# Reading an antibody interface on an Asp23/Gls24 protein

The antibody covers a surface of loops, short stretches of strand and two helices, with an exposed tyrosine, a hydrophobic patch and a charged helical flank. That surface belongs to an Asp23/Gls24 family envelope stress response protein from Candidatus Hakubella thermalkaliphila. Every structure and binding outcome here is a computer prediction, with nothing measured.

The target, possibly one domain of the protein: MISIKNEYGEIRISEEAIADIASCTAMQCYGVVGLAGRTFPKGIPDFLKKSLKKGVLVSQREDDSYDLDLYVVIEYGTRLAEVARNLCEQVRYQVESMTGARVGHVEVHVQRLKMDK

The starting Fv: VH: DVQLQESGPSLVKPSQTLSLTCSVTGDSITNEMWSWIRKFPGNRLEYMGYVSSIGVTYYNPSLKSRISITRDTSKNQYYLDLNSVTTEDTATYYCANGEFDYWGQGTLVTVSA VL: DIVLTQSPATLSVTPGNSVSLSCRASQSILSNLHWYQQKSHESPRLLIKFASELESGIPSRFSGSGSGTDFTLSINSVETEDFGMYFCQQDFMLPVTFGGGTKLEIK

Here is the predicted structure of the unmutated complex.
Amino acid sequence: MISIKNEYGEIRISEEAIADIASCTAMQCYGVVGLAGRTFPKGIPDFLKKSLKKGVLVSQREDDSYDLDLYVVIEYGTRLAEVARNLCEQVRYQVESMTGARVGHVEVHVQRLKMDK
Amino acid sequence: DVQLQESGPSLVKPSQTLSLTCSVTGDSITNEMWSWIRKFPGNRLEYMGYVSSIGVTYYNPSLKSRISITRDTSKNQYYLDLNSVTTEDTATYYCANGEFDYWGQGTLVTVSA
Amino acid sequence: DIVLTQSPATLSVTPGNSVSLSCRASQSILSNLHWYQQKSHESPRLLIKFASELESGIPSRFSGSGSGTDFTLSINSVETEDFGMYFCQQDFMLPVTFGGGTKLEIK
Repeated sequence: MISIKNEYGEIRISEEAIADIASCTAMQCYGVVGLAGRTFPKGIPDFLKKSLKKGVLVSQREDDSYDLDLYVVIEYGTRLAEVARNLCEQVRYQVESMTGARVGHVEVHVQRLKMDK
Repeated sequence: DVQLQESGPSLVKPSQTLSLTCSVTGDSITNEMWSWIRKFPGNRLEYMGYVSSIGVTYYNPSLKSRISITRDTSKNQYYLDLNSVTTEDTATYYCANGEFDYWGQGTLVTVSA
Repeated sequence: DIVLTQSPATLSVTPGNSVSLSCRASQSILSNLHWYQQKSHESPRLLIKFASELESGIPSRFSGSGSGTDFTLSINSVETEDFGMYFCQQDFMLPVTFGGGTKLEIK
């Protein structure tokens, strides 16, 4: 079966798979308790908006590697730097091993838990 | 100081629901993640799941169809329900915080007719 | 699941001697490895966090080392109060897992 092709047909399918793997991996990391909702940057193509709703922004570099931006909720009281480092390492490993894609940068954007103050 | 205390029945019949309470004193349960862990005969430890400071739960896939973790913030308690138990669920059940530096005393639950 | 394999299963030691306990992970867990002591009829007691950080209130004769897949708990000059079970635990990836334990007993 041939999928619908455009200038981003095959690449779009690959980027959705990367976002799905990254999102699933993030929820398996101890200390990550959610994928954060956020306001989308203006001008985002529609196919990337699904990735942002999963808490992941996938960007392809000129050298065909991928940069990942992860938007997560990390449990208050955990060691934030350690959780973030673990998350980056797990996501890089899983994306590269499952898809064959090269991962450039992995950035973690942490939303703090809401405090009743 | 934070203190945890498990309570519940010590004997449960097969096919019933095992229900345990962890009472927390010295801090609000909304400030931390709270876990259930069990230790089988033979010293094997198994992580069961957590409820986060914001009420999000995680369940070990080995248990996800039978386990529920809930909390009551007004009583400062969180709970374990394990459905459809068998003799293989006989274990000492512990509550602990998310950093595992505070543990309850543990409560032995025997599943037997 | 990440499997933690502890060796030896039992370690007999004369008080005053030093020992090392091994924990090996089935994949890299960076330094997300924690060590616990559990004596009979007690709950686990955290000794070492993040492979090498001594928990407050734990005697300095305890130390931890390693990263990646191979980790070691060392007890310098074992005291009689140190006998019991020792477990390693990882929280790199869910589910959290524990090793099978090493029993430290008097020789």

Numbering is sequential along each chain. Antibody residues carry VH or VL; unprefixed residues are the target's. Both antibody chains surround Y30. VH CDR-H2 covers V33, E75 and L113, while VL lies along R79 and the helix bearing E82, N86, E89 and Q90. Each variant is built on the current lead, initially the starting design, and compared with it.

## VH E99P

VH E99, in CDR-H3, only grazes the target loop at G77, T78 and R79. Is proline a gain or a loss for binding?

Seemingly neither: the prediction is a wash, and the lead stays. Proline makes no steady contact, which suggests the glutamate contributes little.

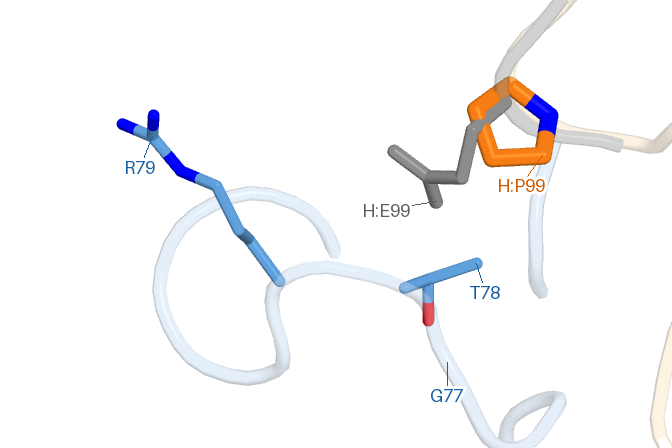
VH E99P beside target G77, T78 and R79, with the old side chain gray, the new one orange and target residues blue. Each close-up shows one of several predicted models, with close polar atoms joined by dashes; the text goes by what most predictions agree on, which may be fewer bonds.

## VH S35R and VL D91E

VH S35 in CDR-H1 brushes Y30, and VL D91 in CDR-L3 rests against it. After these swaps, does the antibody bind more or less avidly?

Far less avidly, the prediction says, and both are dropped. The complex cannot be modelled reliably. Longer charged side chains may crowd Y30, though neither swap is tested alone.

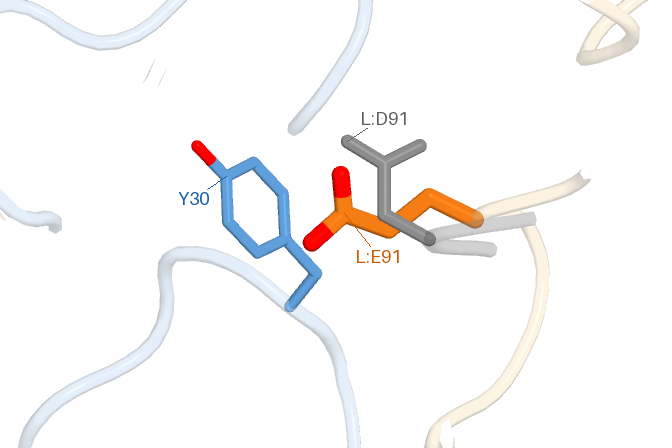
VL D91E beside target Y30.

## VH S53Y and VH V56T

In CDR-H2, VH S53 hydrogen-bonds to E75 through its side chain and backbone, while VH V56 skims V33. What do these swaps do to affinity?

They raise the predicted affinity, and this variant becomes the current lead. VH Y53 keeps the backbone bond, lies against E75, Y76 and M115, and hydrogen-bonds to the L113 backbone. VH T56 bonds to the V33 backbone. The ring probably buries more surface, while threonine adds a hydroxyl without adding bulk; either or both could account for the gain.

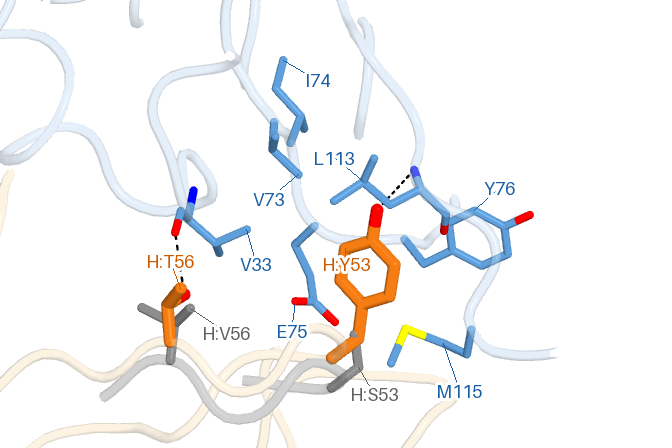
VH S53Y and VH V56T near target V33, E75, Y76, L113 and M115.

## VL F50L and VL V96N

VL F50 in CDR-L2 leans on R79 and E82, and VL V96 in CDR-L3 touches Y30. Are these swaps worth making?

Probably not; binding is predicted to fall, so the lead stays. VL L50 keeps E82 but loses R79. VL N96 still meets Y30, although VH F100 no longer does. Losing an aromatic face beside arginine could hurt, as could putting a polar amide against the tyrosine ring.

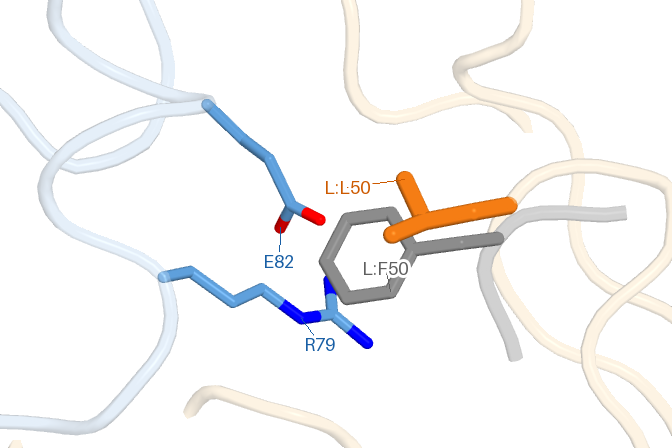
VL F50L beside target R79 and E82.

## VH E99Q and VL L94Y

VH E99 lightly touches the G77 loop. VL L94, in CDR-L3, contacts Q28 and Y30 and shares a backbone hydrogen bond with Q28. How does this variant fare against the current lead?

It is predicted to fare far worse and is set aside. Yet VH Q99 bonds to the G77 backbone, and VL Y94 adds bonds to the backbone of G31 and V32. Elsewhere, VH F100 loses Y30, VL M93 loses Q90, and VH Y53 loses its L113 bond. The bulky tyrosine may shift the fit, but the contacts do not explain so large a drop.

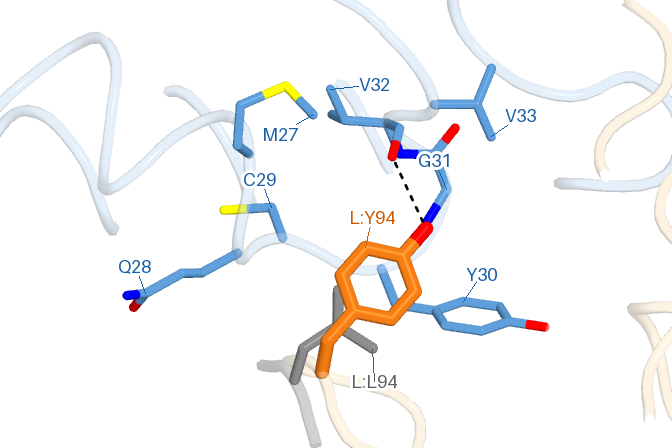
VL L94Y beside the target stretch from M27 to V33.

## VH I54S

VH I54, in CDR-H2, nestles among V33, V73, L113 and M115. Should serine go into an affinity-maturation round?

No; it is predicted to undermine binding severely, and isoleucine stays. No dependable binding arrangement emerges. This lone swap points directly to position 54: a small polar side chain probably cannot fill the hydrophobic patch.

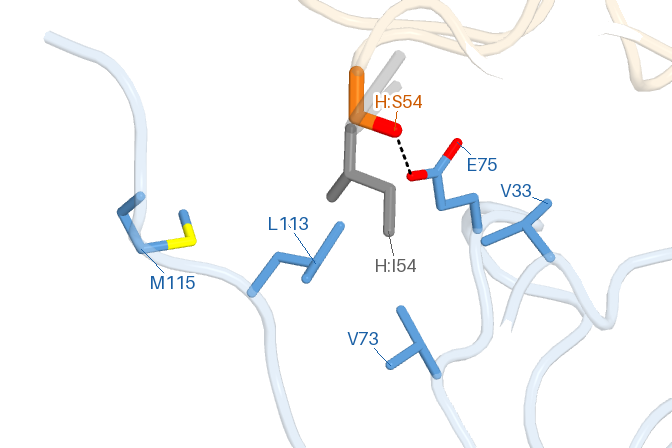
VH I54S near target V33, V73, L113 and M115.

## VL F50W and VL D91T

VL F50 lies against R79 and E82, and VL D91 against Y30. Is this pair a gain or a loss?

A predicted gain, and both swaps join the current lead. The new residues keep the same partners, and VL M93 now reaches Q28, though VL F92 loses a backbone bond to Q90. Tryptophan offers arginine a broader aromatic face, and threonine removes a charge beside Y30. Both plausibly help, but their effects are not separated.

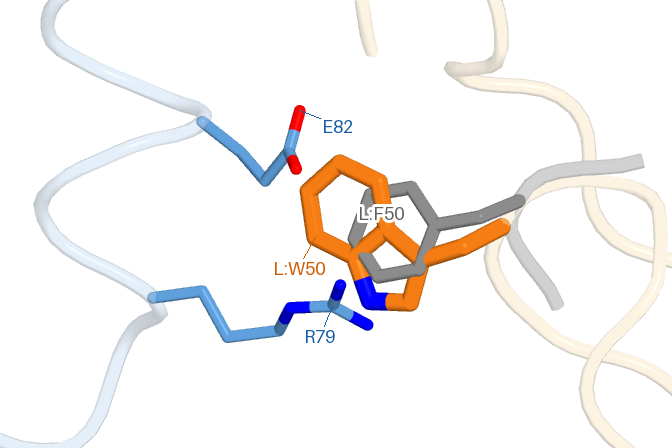
VL F50W beside target R79 and E82.

## VH W34L

VH W34, in CDR-H1, has no steady contact with the target. With leucine there, does the antibody bind more or less avidly?

More avidly, by prediction, so the swap is carried forward. Leucine makes no steady contact either, but VH E32 now meets Y76 and VL L30 meets E89. VL K49 also comes near the like-charged R79, which is unlikely to help. The benefit appears indirect, perhaps because a smaller inward-facing residue lets CDR-H1 settle differently.

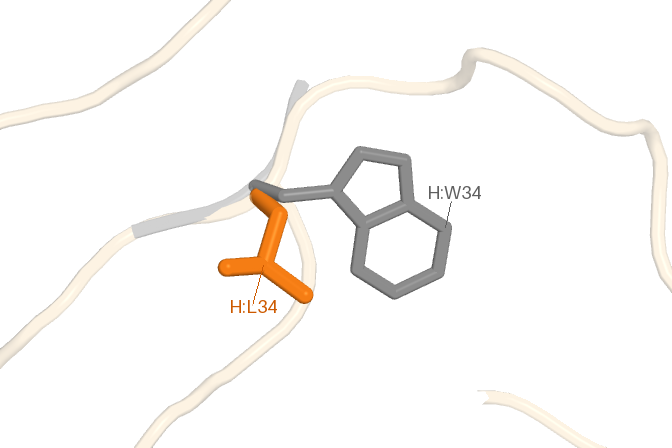
VH W34L, with no target residue close enough to be drawn.

## VH S52M and VL F92I

VH S52 in CDR-H2 sits against V33, while VL F92 in CDR-L3 covers N86 and Q90. What happens to affinity?

Predicted affinity falls sharply, and the lead stays. The modelled pose is too uncertain to read. Methionine may overfill the space by V33, or isoleucine may cover the helix less well than a flat ring.

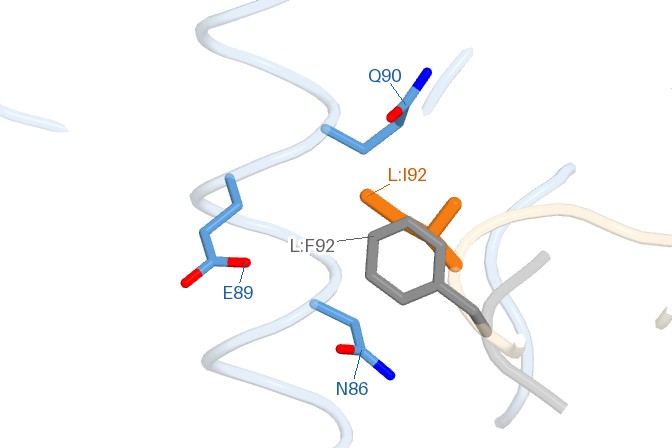
VL F92I near target N86, E89 and Q90.

## VH S35K and VL T91G

VH S35 sits at the edge of Y30, and VL T91 presses against it. Is this pair worth making?

Probably not; a large loss of binding is predicted, and neither is kept. VH K35 hydrogen-bonds to Y30, but VL G91 hardly reaches it and VH F100 loses contact. Both variants with a long, positive residue at VH 35 do badly, suggesting crowding or a buried charge. Both also alter VL 91, however, so the cause remains open.

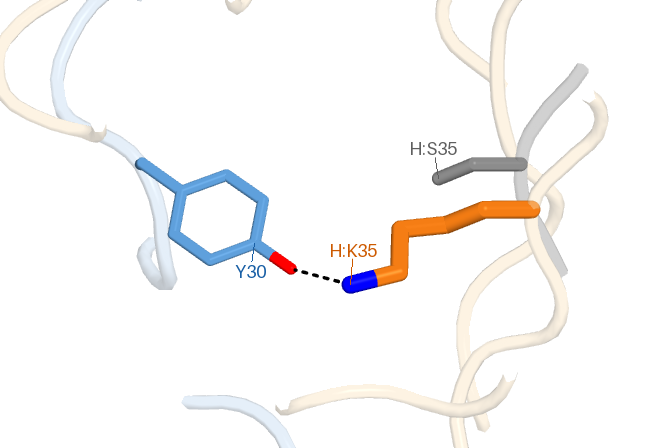
VH S35K beside target Y30.

## VH N31K and VL N32S

VH N31 in CDR-H1 touches M115, and VL N32 in CDR-L1 hydrogen-bonds to N86. How does this variant compare with the current lead?

About equally in predicted binding, so the lead is unchanged. VH K31 trades M115 for glancing contact with D116 and K117, while VL S32 preserves the N86 bond. The M115 contact seems dispensable, and serine apparently does the asparagine's job.

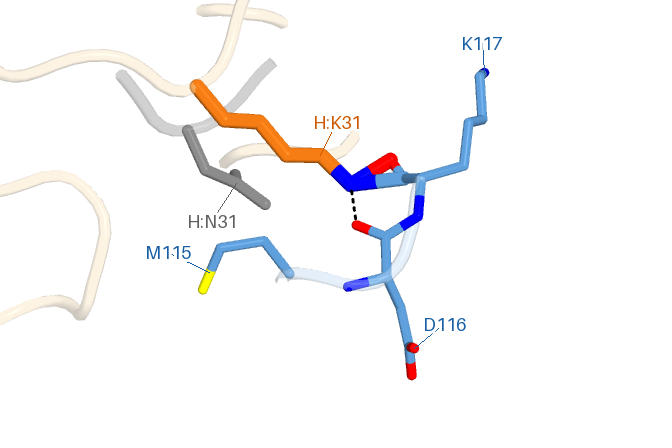
VH N31K near target M115, D116 and K117.

## VH Y58T and VH E99N

VH Y58 in CDR-H2 grazes Q28, and VH E99 grazes G77 and T78. Should these swaps go into affinity maturation?

They are optional; predicted binding is unaffected, and the lead stays. VH T58 has no steady contact, and VH N99 bonds to the G77 backbone. That exposed bond may simply replace one with water. Glutamine makes it too, so the bond alone is a poor guide to the outcome.

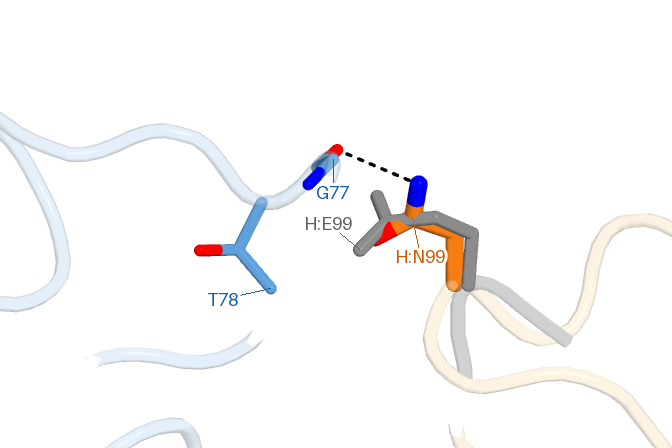
VH E99N beside target G77 and T78.

## VH Y53F and VL L94V

VH Y53 spreads over V33, V73, E75, Y76 and M115, while VL L94 meets Q28 and Y30. Is trimming both a gain or a loss?

The prediction shows neither, and the swaps are not adopted. Both residues keep their partners and their backbone bonds, to E75 and Q28 respectively. The ring at VH 53 seems to matter more than its hydroxyl, and a compact aliphatic residue appears sufficient at VL 94.

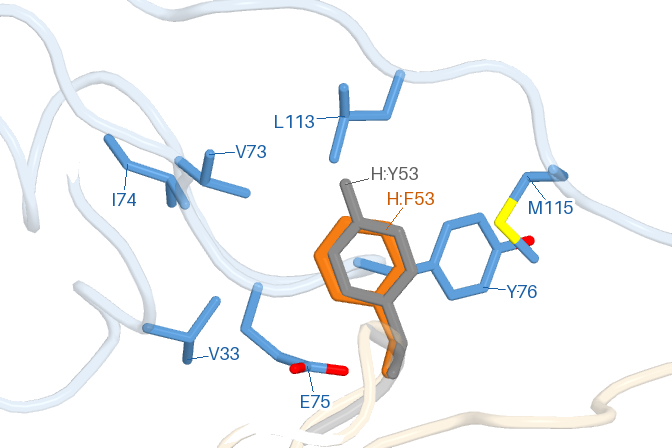
VH Y53F near target V33, V73, E75, Y76 and M115.

## VH I54E and VH T56N

VH I54 contacts V33, V73 and L113, and VH T56 bonds to the V33 backbone. After these swaps, is binding more or less avid?

Much less avid in the prediction, so both are discarded. VH N56 keeps the bond, but VH E54 retains only L113, and VH Y53 also loses V33 and V73. Given the serine result, the likelier culprit is glutamate, which puts a charge on a hydrophobic patch.

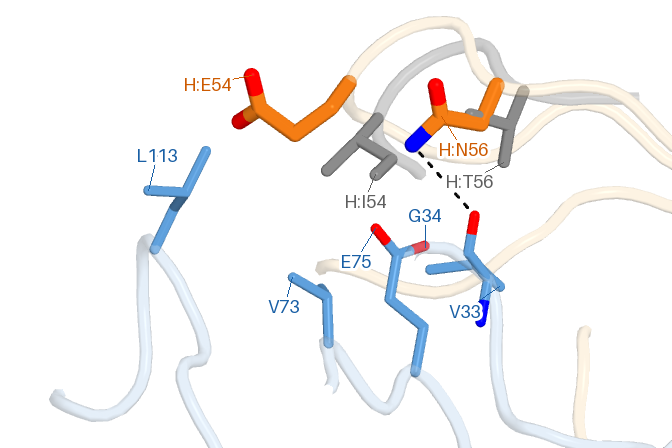
VH I54E and VH T56N near target V33, V73 and L113.

## VL L30M and VL W50Y

VL L30 in CDR-L1 rests on R85 and E89, and VL W50 on R79 and E82. What does this pair do to affinity?

Nothing meaningful; predicted affinity holds steady, and the lead stays. Both replacements keep the same partners. Methionine resembles leucine, and tyrosine still offers R79 an aromatic face, which leucine at VL 50 lacks.

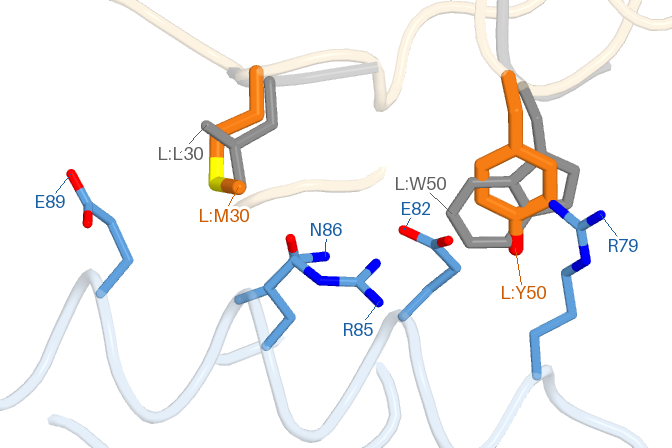
VL L30M and VL W50Y along target R79, E82, R85 and E89.

## VH M33L and VL N32H

VH M33 in CDR-H1 touches Y30 and E75, with a backbone hydrogen bond to E75. VL N32 bonds to N86. Are these swaps worth making?

Probably not; weaker binding is predicted, and they are left out. VH L33 keeps its neighbours but loses the E75 bond, and VL H32 touches E82 and N86 without the hydrogen bond. Contacts with Y76 also fall away. Branching at VH 33 or bulk at VL 32 may disturb the fit.

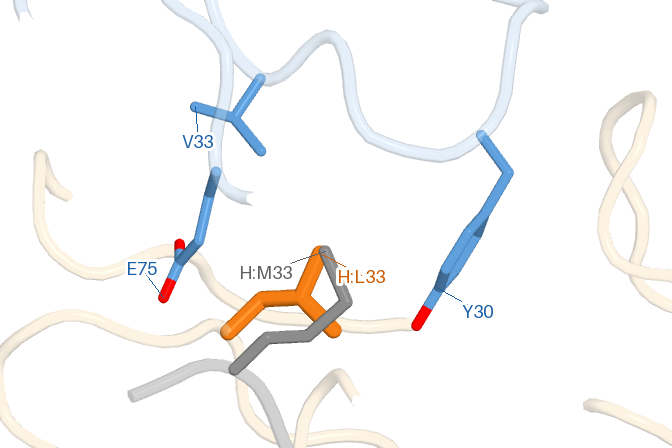
VH M33L near target Y30, V33 and E75.

## What this target wants

The best design carries VH W34L, S53Y and V56T with VL F50W and D91T. It is predicted to bind far better than the start, with a confidently modelled interface.

Its sequence: VH: DVQLQESGPSLVKPSQTLSLTCSVTGDSITNEMLSWIRKFPGNRLEYMGYVSYIGTTYYNPSLKSRISITRDTSKNQYYLDLNSVTTEDTATYYCANGEFDYWGQGTLVTVSA VL: DIVLTQSPATLSVTPGNSVSLSCRASQSILSNLHWYQQKSHESPRLLIKWASELESGIPSRFSGSGSGTDFTLSINSVETEDFGMYFCQQTFMLPVTFGGGTKLEIK

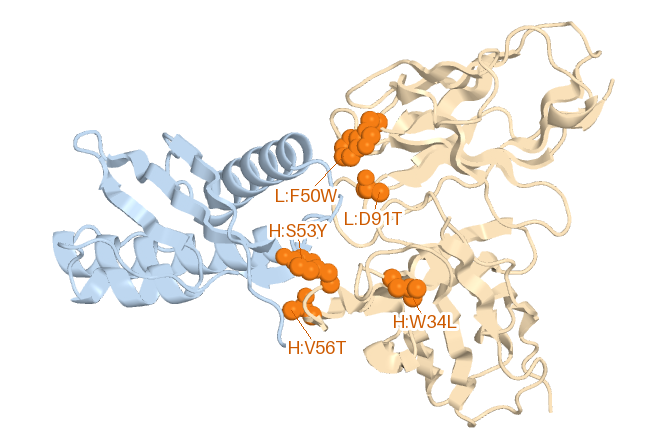
The final complex, with the target pale blue, the antibody pale orange and side chains that differ from the start as orange spheres.

The predictions favor hydrophobic cover for the V33, V73 and L113 patch, most clearly from isoleucine at VH 54, with an aromatic ring at VH 53. Around Y30 they favor VH M33 and F100, a small VH 35, threonine at VL 91 and compact aliphatic residues at VL 94 and 96. Behind the interface, leucine is preferred to tryptophan at VH 34.

Along the helical flank, they favor an aromatic VL 50 against R79, phenylalanine at VL 92 and a small polar VL 32 bonding to N86. The best design also keeps the VL E53 salt bridge to R79, the VH T56 bond to V33 and backbone bonds to E75 and Q28.

The predictions disfavor serine or charge at VH 54, long charged side chains around Y30 and added bulk at VH 52 or VL 94. Most of these preferences come from paired swaps and remain tentative. Throughout, a new hydrogen bond seems to count for less than preserving the surrounding fit.